# Fitting a nanobody to a YkgJ family cysteine cluster protein

This site on a YkgJ family cysteine cluster protein from Oscillospiraceae posed a mixed chemical problem. Its strands carried mostly hydrophobic side chains, while the neighbouring loops held many polar and charged groups, so a nanobody had to cover greasy surface without burying those groups unpaired. Every structure and binding effect described here was computed, not measured.

Target sequence: MTMLLNGLPIREVGMDEQVTYRCDCCGDCCRHVKDAIMLDSIDLCHLARHFNIPASEVIDRYASAVPLDESGYPIFLLNTAGPDDACVFLRNNRCTVQAAKPRACRLYPFTAGPGKKGRELRYYLCLEKPRHFTAGQIRVGSWLREHFSDEDRLFMTGEYDVIPELSKLLRSLPQTKQKRAMTSLLFFRYLSFDPMRPFLPQYAQNNRELMQALQYLASEKEEIT

Starting nanobody: QVQLQESGGGLEQAGDSLRLSCAASGLLFSFFGMGWFRQAPGKEREFVAYISGSGSRTYYTNSVKGRFTISRDNAKNTVYLQMNSLKPEDTAVYYCARPKTFLTIFDPDDALYWGQGTQVTVSS

The predicted pose of the binder on its target:
């Protein structure tokens, strides 16, 4: 059944399913991608390492912040340019950051989402650009095993555990504390990573520190003036 | 909390037109896409139409293409469904819906905000 993610048609796929797909290196998977490619903290770290610049500069140059929901939780979307809404890294039909491709791009033509029960992931086939689906055959499970690492899987399940709690906590804060909360969130969720060290231990530590910081902020009494 | 309220349903004859409205609360209206599902008696809720936050993308189920038009007025926080050339098969309760988060799939089994529904009945 066809579903929509931000206006992009998708359908759910099973691990044993075979799909018709062949990459023909036309660059079309990198065009018409406005608001389609999310950069998670793991992606920012990979790009920061690749460019030898801070994650803050990766964000400033290549991404735009949007709110996840009414809590104001920031997520980052890869910038696009030109009339084709082409990925900022597309040049001459080739990705200029091939060695540091974001997770979403490595998974193409698939994307992943939360399971309905617990920590299992659900996988979807992106139905945009139908000419990719006229030749070739891939098995979903084999493609994911090759292109979606254990690190990627652990990161994504961690995000499905953590983001709802952060959104709830942000919604509970009075307006006077929102700027301080947002500053802490940006720092621990996106900026406070050494790209030369293993990602997942830093991710776990940063999440603990952020939760402590936000809980402290929530318990802090406001001065009456 | 986002609240959605549909209006404009009613009883029509085949070939007539009807316009549904969905008023949404909240400050992020123009950021989120929205759309419509419908549920006929004894059937599952099915996708009808979707419009992106900016209005630049629309998608329709095949049975309504060319007859229904989805639009939005971001200044009024309202989404519209213009239903032309109505058929008895269009008879259903029509629901307005919005994803709860940017990452939520627009699908009845996912985390959507829902309106109460408005009945559309089309007689032969």
């Amino acid at each position: 059944m066809t579903m929509l993610l931000n206006g992009l048609p998708i359908r759910e796929v099973g691990m044993d399913e075979q799909v018709t797909y062949r990459c023909d290196c036309c660059g079309d998977c990198c065009r018409h991608v406005k608001d389609a490619i999310m950069l998670d903290s793991i992606d920012l770290c990979h790009l920061a390492r690749h460019f030898n610049i801070p994650a803050s500069e990766v964000i400033d140059r290549y991404a735009s912040a949007v709110p996840l929901d009414e809590s104001g939780y920031p997520i980052f979307l890869l910038n696009t340019a030109g009339p084709d809404d082409a990925c900022v890294f597309l040049r001459n039909n080739r990705c200029t950051v091939q060695a540091a491709k974001p997770r979403a791009c490595r998974l193409y033509p698939f994307t992943a989402g939360p399971g309905k029960k617990g920590r299992e992931l659900r996988y979807y086939l992106c139905l945009e650009k139908p000419r990719h689906f006229t030749a070739g055959q891939i098995r979903v499970g084999s493609w994911l095993r090759e292109h979606f690492s254990d690190e990627d899987r652990l990161f994504m399940t961690g995000e499905y555990d953590v983001i709802p709690e952060l959104s709830k906590l942000l919604r509970s804060l009075p307006q006077t504390k929102q700027k301080r909360a947002m500053t802490s969130l940006l720092f621990f969720r996106y900026l406070s990573f050494d790209p030369m060290r293993p990602f997942l231990p830093q991710y776990a530590q940063n999440n603990r520190e952020l939760m402590q910081a936000l809980q402290y902020l929530a318990s802090e009494k406001e001065e009456i003036t | 909390q986002v609240q959605l309220q549909e209006s404009g349903g009613g009883l029509e004859q085949a070939g007539d037109s009807l316009r549904l409205s969905c008023a949404a609360s909240g400050l992020l209206f123009s950021f989120f896409g929205m759309g419509w599902f419908r549920q006929a008696p004894g059937k599952e809720r099915e996708f009808v139409a979707y419009i992106s936050g900016s209005g630049s993308r629309t998608y329709y189920t095949n049975s309504v293409k060319g007859r229904f038009t989805i639009s939005r007025d971001n200044a009024k926080n309202t989404v519209y469904l213009q239903m032309n050339s109505l058929k008895p098969e269009d008879t259903a309760v029509y629901y307005c819906a919005r994803p709860k988060t940017f990452l939520t799939i627009f699908d009845p089994d996912d985390a959507l905000y829902w309106g109460q529904g408005t009945q559309v009945t089309v007689s032969s």

Numbering runs sequentially along each chain and follows no antibody scheme. Each round mutated the parent sequence, meaning the best nanobody up to that point.

## CDR3 and its neighbours over the target strands

In round 1, the combined L28→S, Y50→S, K100→R and F102→W change was predicted to hurt binding severely. The variant could not be placed reliably on the target. In the parent sequence, F102 lay against target N6, L68 and L77 and made a backbone hydrogen bond with that L68, while binder L28 and Y50 covered patches around target P67 and L4. A bulkier ring and the shortened side chains could each have spoiled the fit.

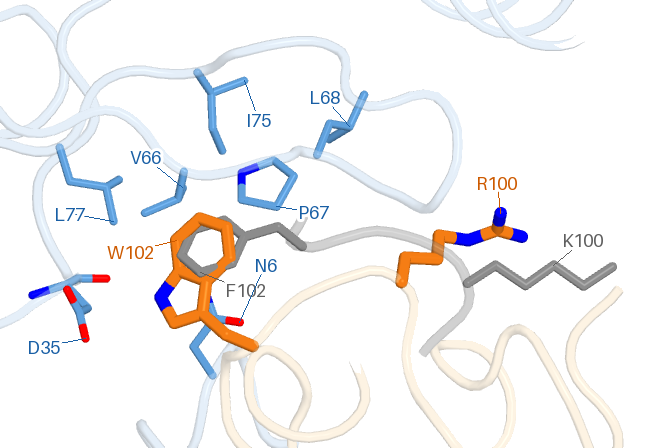
F102→W and K100→R are overlaid on the parent's pose near target N6, L68 and L77, with old side chains gray, new ones orange and target residues blue. Each close-up shows one of several predicted models, with close polar atoms joined by dashes; a bond that most other predictions lack is treated as absent in the text.

Round 2 introduced R98→F and L103→P, which sharply lowered predicted affinity and left no dependable binding geometry. Binder R98 had formed a salt bridge with target E70, and binder L103 had rested on target M38 and L68. Proline restricts the backbone and lacks an amide hydrogen, so it may have distorted CDR3, although its effect was not isolated.

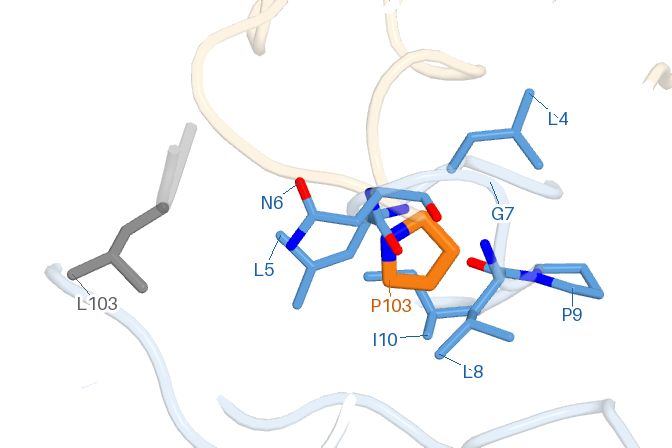
L103→P is overlaid on the parent's pose beside target residues L4 to I10.

In round 3, S52→N and T104→S probably improved binding, according to the prediction. Neither serine nor asparagine at binder position 52 held a steady contact. At binder position 104, threonine had grazed target L5, and serine grazed target L4 and L5. These contacts did not explain the gain. Both mutations were carried forward.

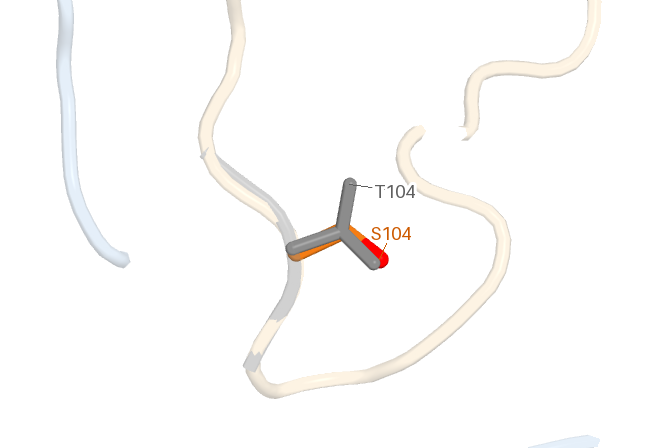
T104→S is shown with no target residue close enough to draw.

In round 4, the K100→P and D107→L variant's computed affinity fell far below that of the parent sequence, and its placement was uncertain. Binder K100 had only brushed target L68, D69 and E70, while binder D107 had leaned on target M3. With so little contact to lose at position 100, a proline-induced change in loop shape was plausible, but the leucine could also have contributed.

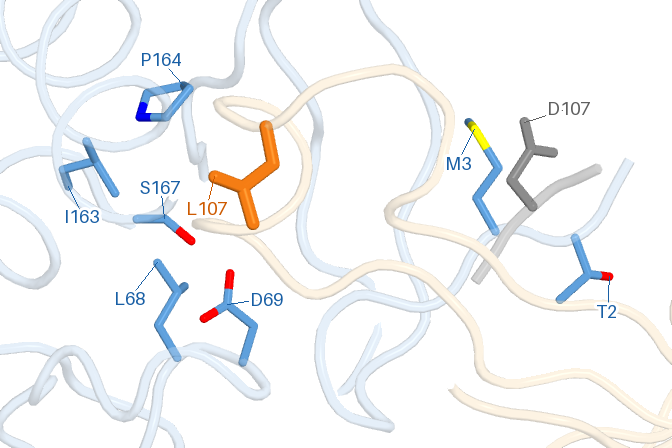
D107→L is overlaid on the parent's pose, with target T2, M3, L68 and D69 among the residues drawn.

Round 5's F32→K and F102→I change was expected to hurt binding badly, and no convincing complex emerged. Both binder phenylalanines had touched target L68, with F102 also reaching target N6, V66 and L77. Removing both rings while putting a charge beside that leucine may have disrupted the hydrophobic patch.

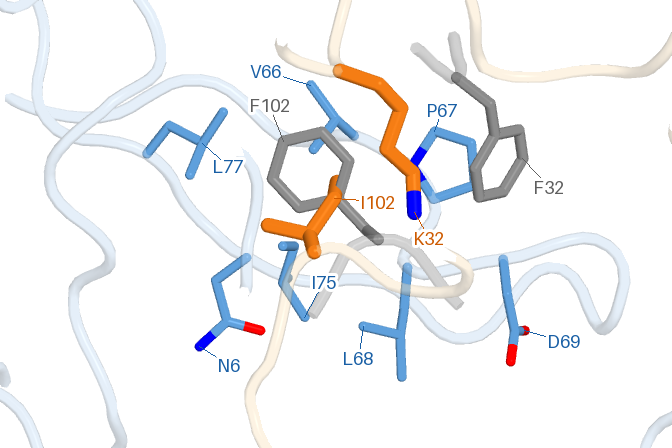
F102→I and F32→K are shown with target V66, L68, D69 and L77.

Round 6 combined S54→N, P99→E, F102→V and D107→S, which raised predicted affinity. Binder V102 kept the backbone hydrogen bond and packing with target L68, and met target I75 in place of N6, V66 and L77. Binder N54 gained a hydrogen bond to target D35, where serine had made no lasting contact. Binder position 99 still had no steady partner, and S107 only skimmed target M1 to M3.

Nearby, binder N52 now hydrogen-bonded to target N6, and binder L103 traded target L68 for N6 and A36. Binder Y50 lost its hydrogen bond to target G7, and binder I105 left target M3. The smaller valine may have let its neighbours settle around target N6, but no single mutation could be credited. All four entered the parent sequence.

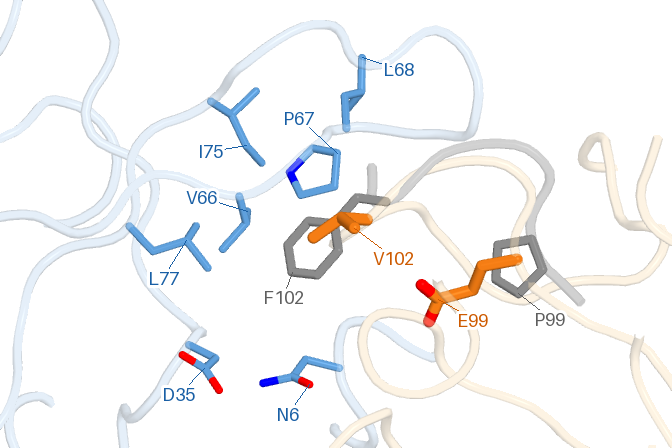
F102→V and P99→E are shown with target N6, D35, L68 and I75.

## The rim at the acidic loop and the target's N-terminus

In round 7, L28→Y and S107→A probably made little difference to modelled binding. Binder Y28 kept the leucine's contacts with target P67 and E70 and added D69 and G72, while binder A107 settled against target M3. However, binder T101 lost its packing on target D69, as did binder D109 on target M1. Gains and losses may have cancelled, and the parent sequence was retained.

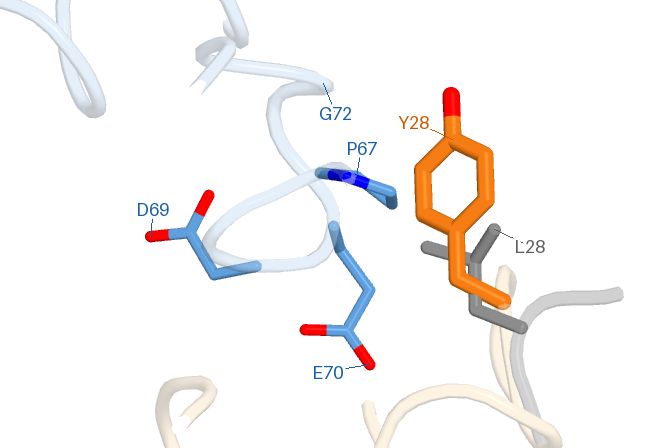
L28→Y is shown with target P67, D69, E70 and G72.

In round 8, the variant carrying L28→T, N54→D, T101→G and V102→F declined in computed affinity relative to the parent sequence. Binder D54 formed a salt bridge with target K34, but put a negative charge beside target D35, where asparagine had made a hydrogen bond. Binder T28 and G101 kept only faint contact with the target's P67 to E70 stretch, though the restored F102 regained target V66 and L77.

Binder N52 also lost its hydrogen bond to target N6, and binder R57 exchanged a salt bridge with target E128 for a hydrogen bond to the target's N6 backbone. Charge repulsion and the disturbed polar network were both plausible costs.

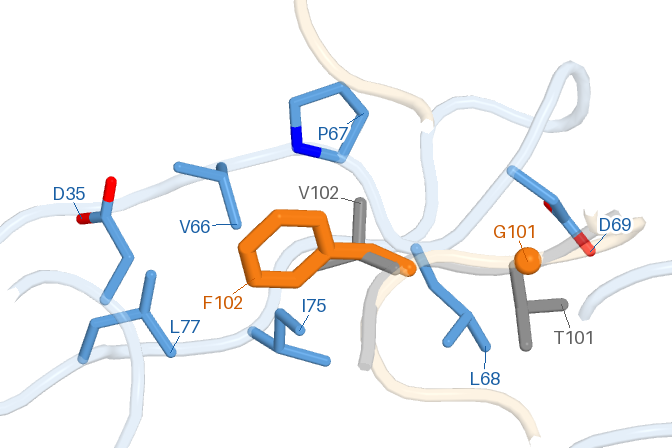
V102→F and T101→G are shown with target V66, L68, D69, I75 and L77.

Round 9's P108→E and D110→N change was predicted to help binding. Binder P108 had lain against target M1, whereas the glutamate found no steady partner, and binder position 110 had none before or after. Elsewhere, binder I105 regained target M3. Replacing the proline may have let CDR3 relax, but the contacts offered no direct explanation. Both mutations were kept.

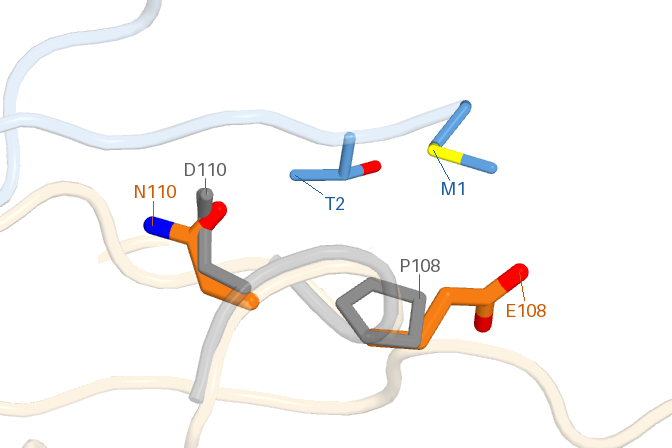
P108→E and D110→N are shown with target M1 and T2.

## The polar patch under CDR2 and its surroundings

Round 10 brought N52→Y and L103→V, which lowered predicted affinity. Binder Y52 still touched target N6 but lacked the asparagine's hydrogen bond. Binder L103 had fitted against target N6, A36 and M38, whereas the shorter valine only brushed target L5, M38, L68 and I75. Binder F32 shifted from target L68 toward E70, which binder V2 and L28 stopped covering. The parent's amide and longer leucine appeared to suit this region better, though their contributions were not separated.

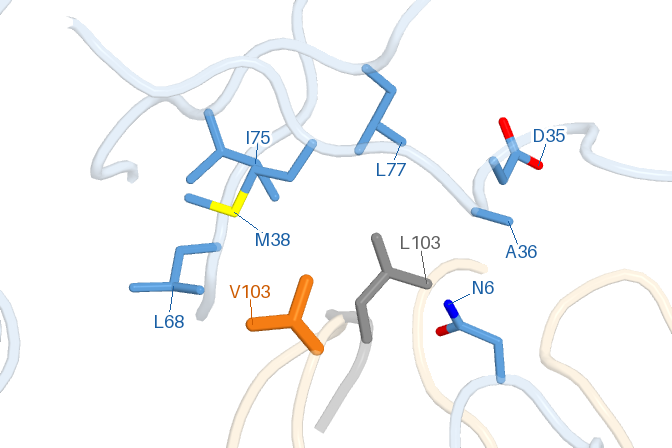
L103→V is shown with target N6, A36, M38 and L68.

In round 11, L28→F, S104→L, S107→K and Y113→R probably impaired binding, as modelled. Binder F28 added contact with target G72, binder R113 turned a glancing contact with target E70 into a salt bridge, and binder position 104 remained peripheral. Binder K107 still lay on target M3 but brought its positive charge near target R122. That repulsion may have outweighed the gains, together with packing lost by binder T101, I105 and D109 on target D69, M3 and M1, respectively.

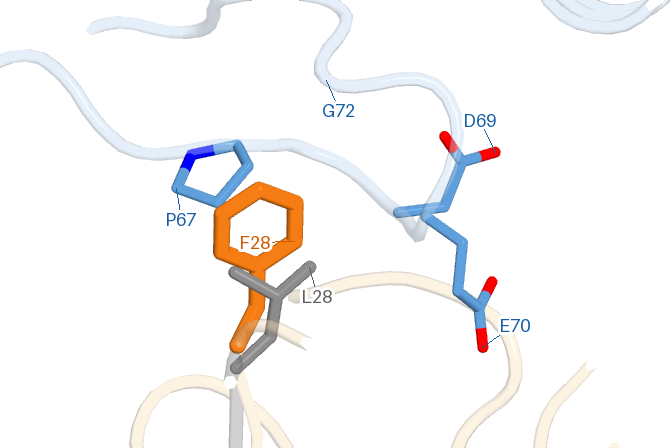
L28→F is shown with target P67, D69, E70 and G72.

In round 12, the N54→Q and R57→L variant's affinity declined in silico against the parent sequence. Binder N54 had hydrogen-bonded to target D35 and the K34 backbone, and the longer glutamine scarcely engaged either. Binder R57 had rested on target L8, bonded to the target's H32 backbone and paired with target E128, whereas leucine merely grazed target N6. Binder N52 also lost its hold on that N6. Dismantling this polar network was the likely cause.

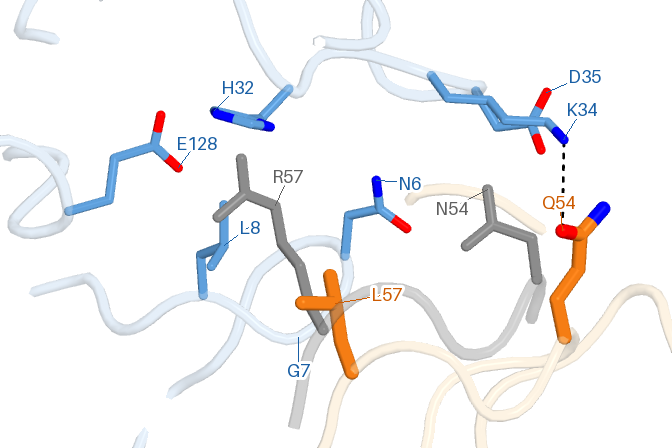
R57→L and N54→Q are shown with target L8, H32, K34, D35 and E128.

Round 13's L28→Y, Y59→R, K100→R and D109→E change was expected to hurt binding. Binder Y59 had spanned target T2, L4 and P9. Arginine kept only L4 of these, adding a hydrogen bond to the target's G7 backbone and a salt bridge with target E128. Binder R57 lost its own bridge to E128, suggesting that the pairing had merely changed hands.

Binder Y28 again spread onto target D69 and G72, while binder R100 and E109 made only slight contact. Packing was also lost between binder N52 and target N6, and between binder T101 and target D69.

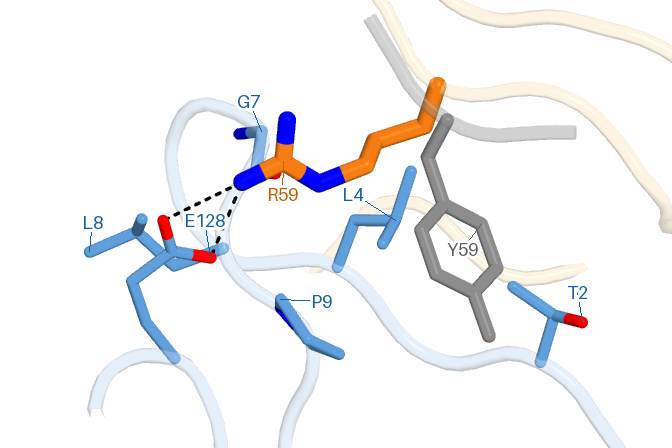
Y59→R is shown with target T2, L4, G7, P9 and E128.

## The flanks of the hydrophobic centre

Round 14 introduced F32→V and R98→G, which kept predicted affinity about unchanged. The binder gave up F32's packing on target L68 and D69, R98's salt bridge with target E70, and I105's contact with target M3. In possible compensation, binder Y113 hydrogen-bonded to target E70 and binder L28 reached target D69. The salt bridge thus seemed dispensable here, which cast more suspicion on the residues introduced in round 2. Neither mutation was kept.

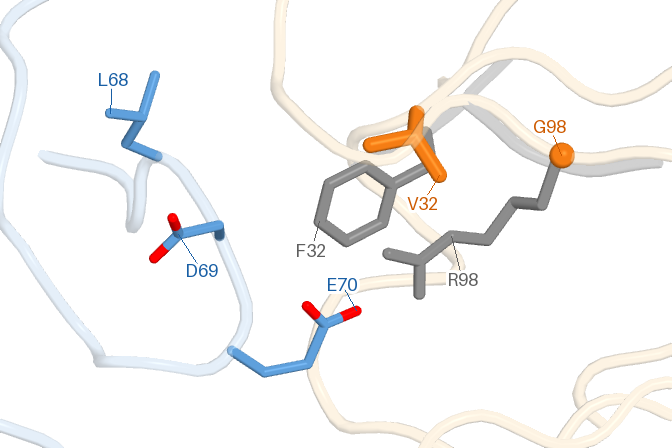
F32→V and R98→G are shown with target L68, D69 and E70.

In round 15, Y59→F, S104→N, I105→T and D109→Y probably impaired binding, by a large computed margin. Binder F59 and Y109 preserved their predecessors' contacts, and N104 stayed marginal. Binder I105, however, had nestled among target M3, I10 and Y124, and the smaller, polar threonine reached only M3. This made it the leading suspect, although binder V2, N52 and L103 also lost packing on target E70, N6 and M38, respectively.

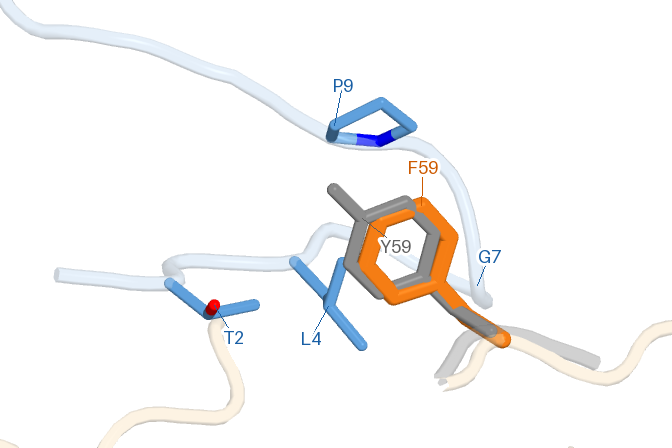
Y59→F is shown with target T2, L4, G7 and P9.

In round 16, the L28→I and F31→N variant's computed affinity was on par with the parent sequence. Binder I28 kept target P67 but lost E70, and binder N31 kept target V66 but lost P67. This edge of CDR1 apparently tolerated lighter packing. The parent sequence stayed as it was.

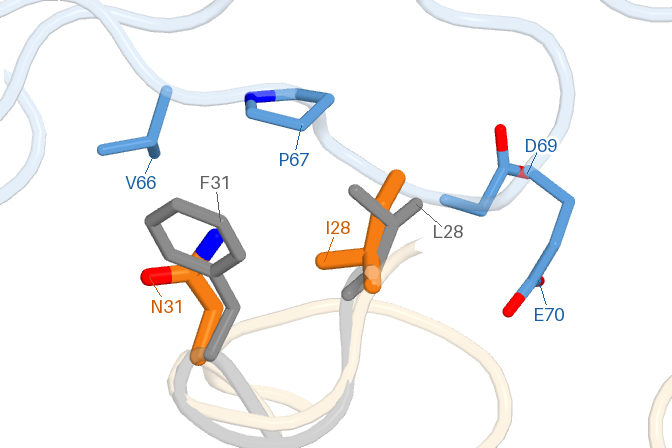
L28→I and F31→N are shown with target V66, P67, D69 and E70.

## The whole interface

The best design came from round 9 and was predicted to bind far better than the start, with a confidently modelled interface. It carried S52→N, S54→N, P99→E, F102→V, T104→S, D107→S, P108→E and D110→N.

Final nanobody: QVQLQESGGGLEQAGDSLRLSCAASGLLFSFFGMGWFRQAPGKEREFVAYINGNGSRTYYTNSVKGRFTISRDNAKNTVYLQMNSLKPEDTAVYYCAREKTVLSIFSEDNALYWGQGTQVTVSS

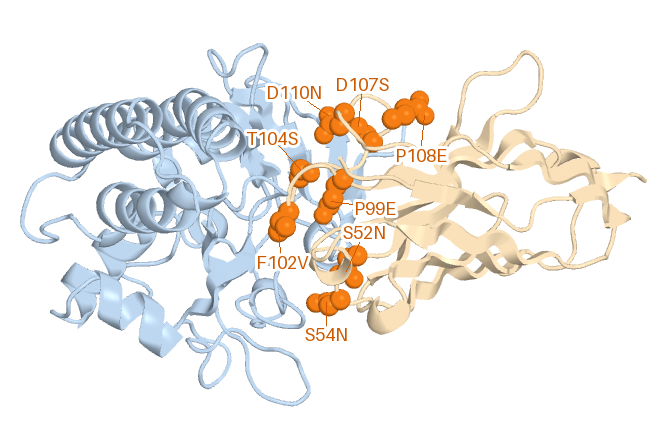
The final complex is shown with the target pale blue, the binder pale orange and side chains that differ from the start as orange spheres.

The predictions favoured a hydrophobic CDR3 held by backbone hydrogen bonds from binder V102 to target L68 and from binder F106 to target L4. The preferred binder had a compact valine at 102, a leucine at 103 long enough to reach target A36 and M38, and an isoleucine at 105 against target M3, I10 and Y124. Binder aromatics F47, Y50 and Y59 covered target L4.

In CDR2 they favoured well-matched polar groups: asparagines at 52 and 54 for target N6 and D35, and arginine at 57 for target H32 and E128. Binder positions 28, 31, 32 and 98 tolerated some substitutions, and extra rim contacts brought no evident benefit.

Because mutations always came in groups, the warnings remained inferences. The predictions argued against new prolines at binder 100 or 103, smaller side chains at 103 or 105, a charge beside target L68, an acid facing target D35 and a base near target R122.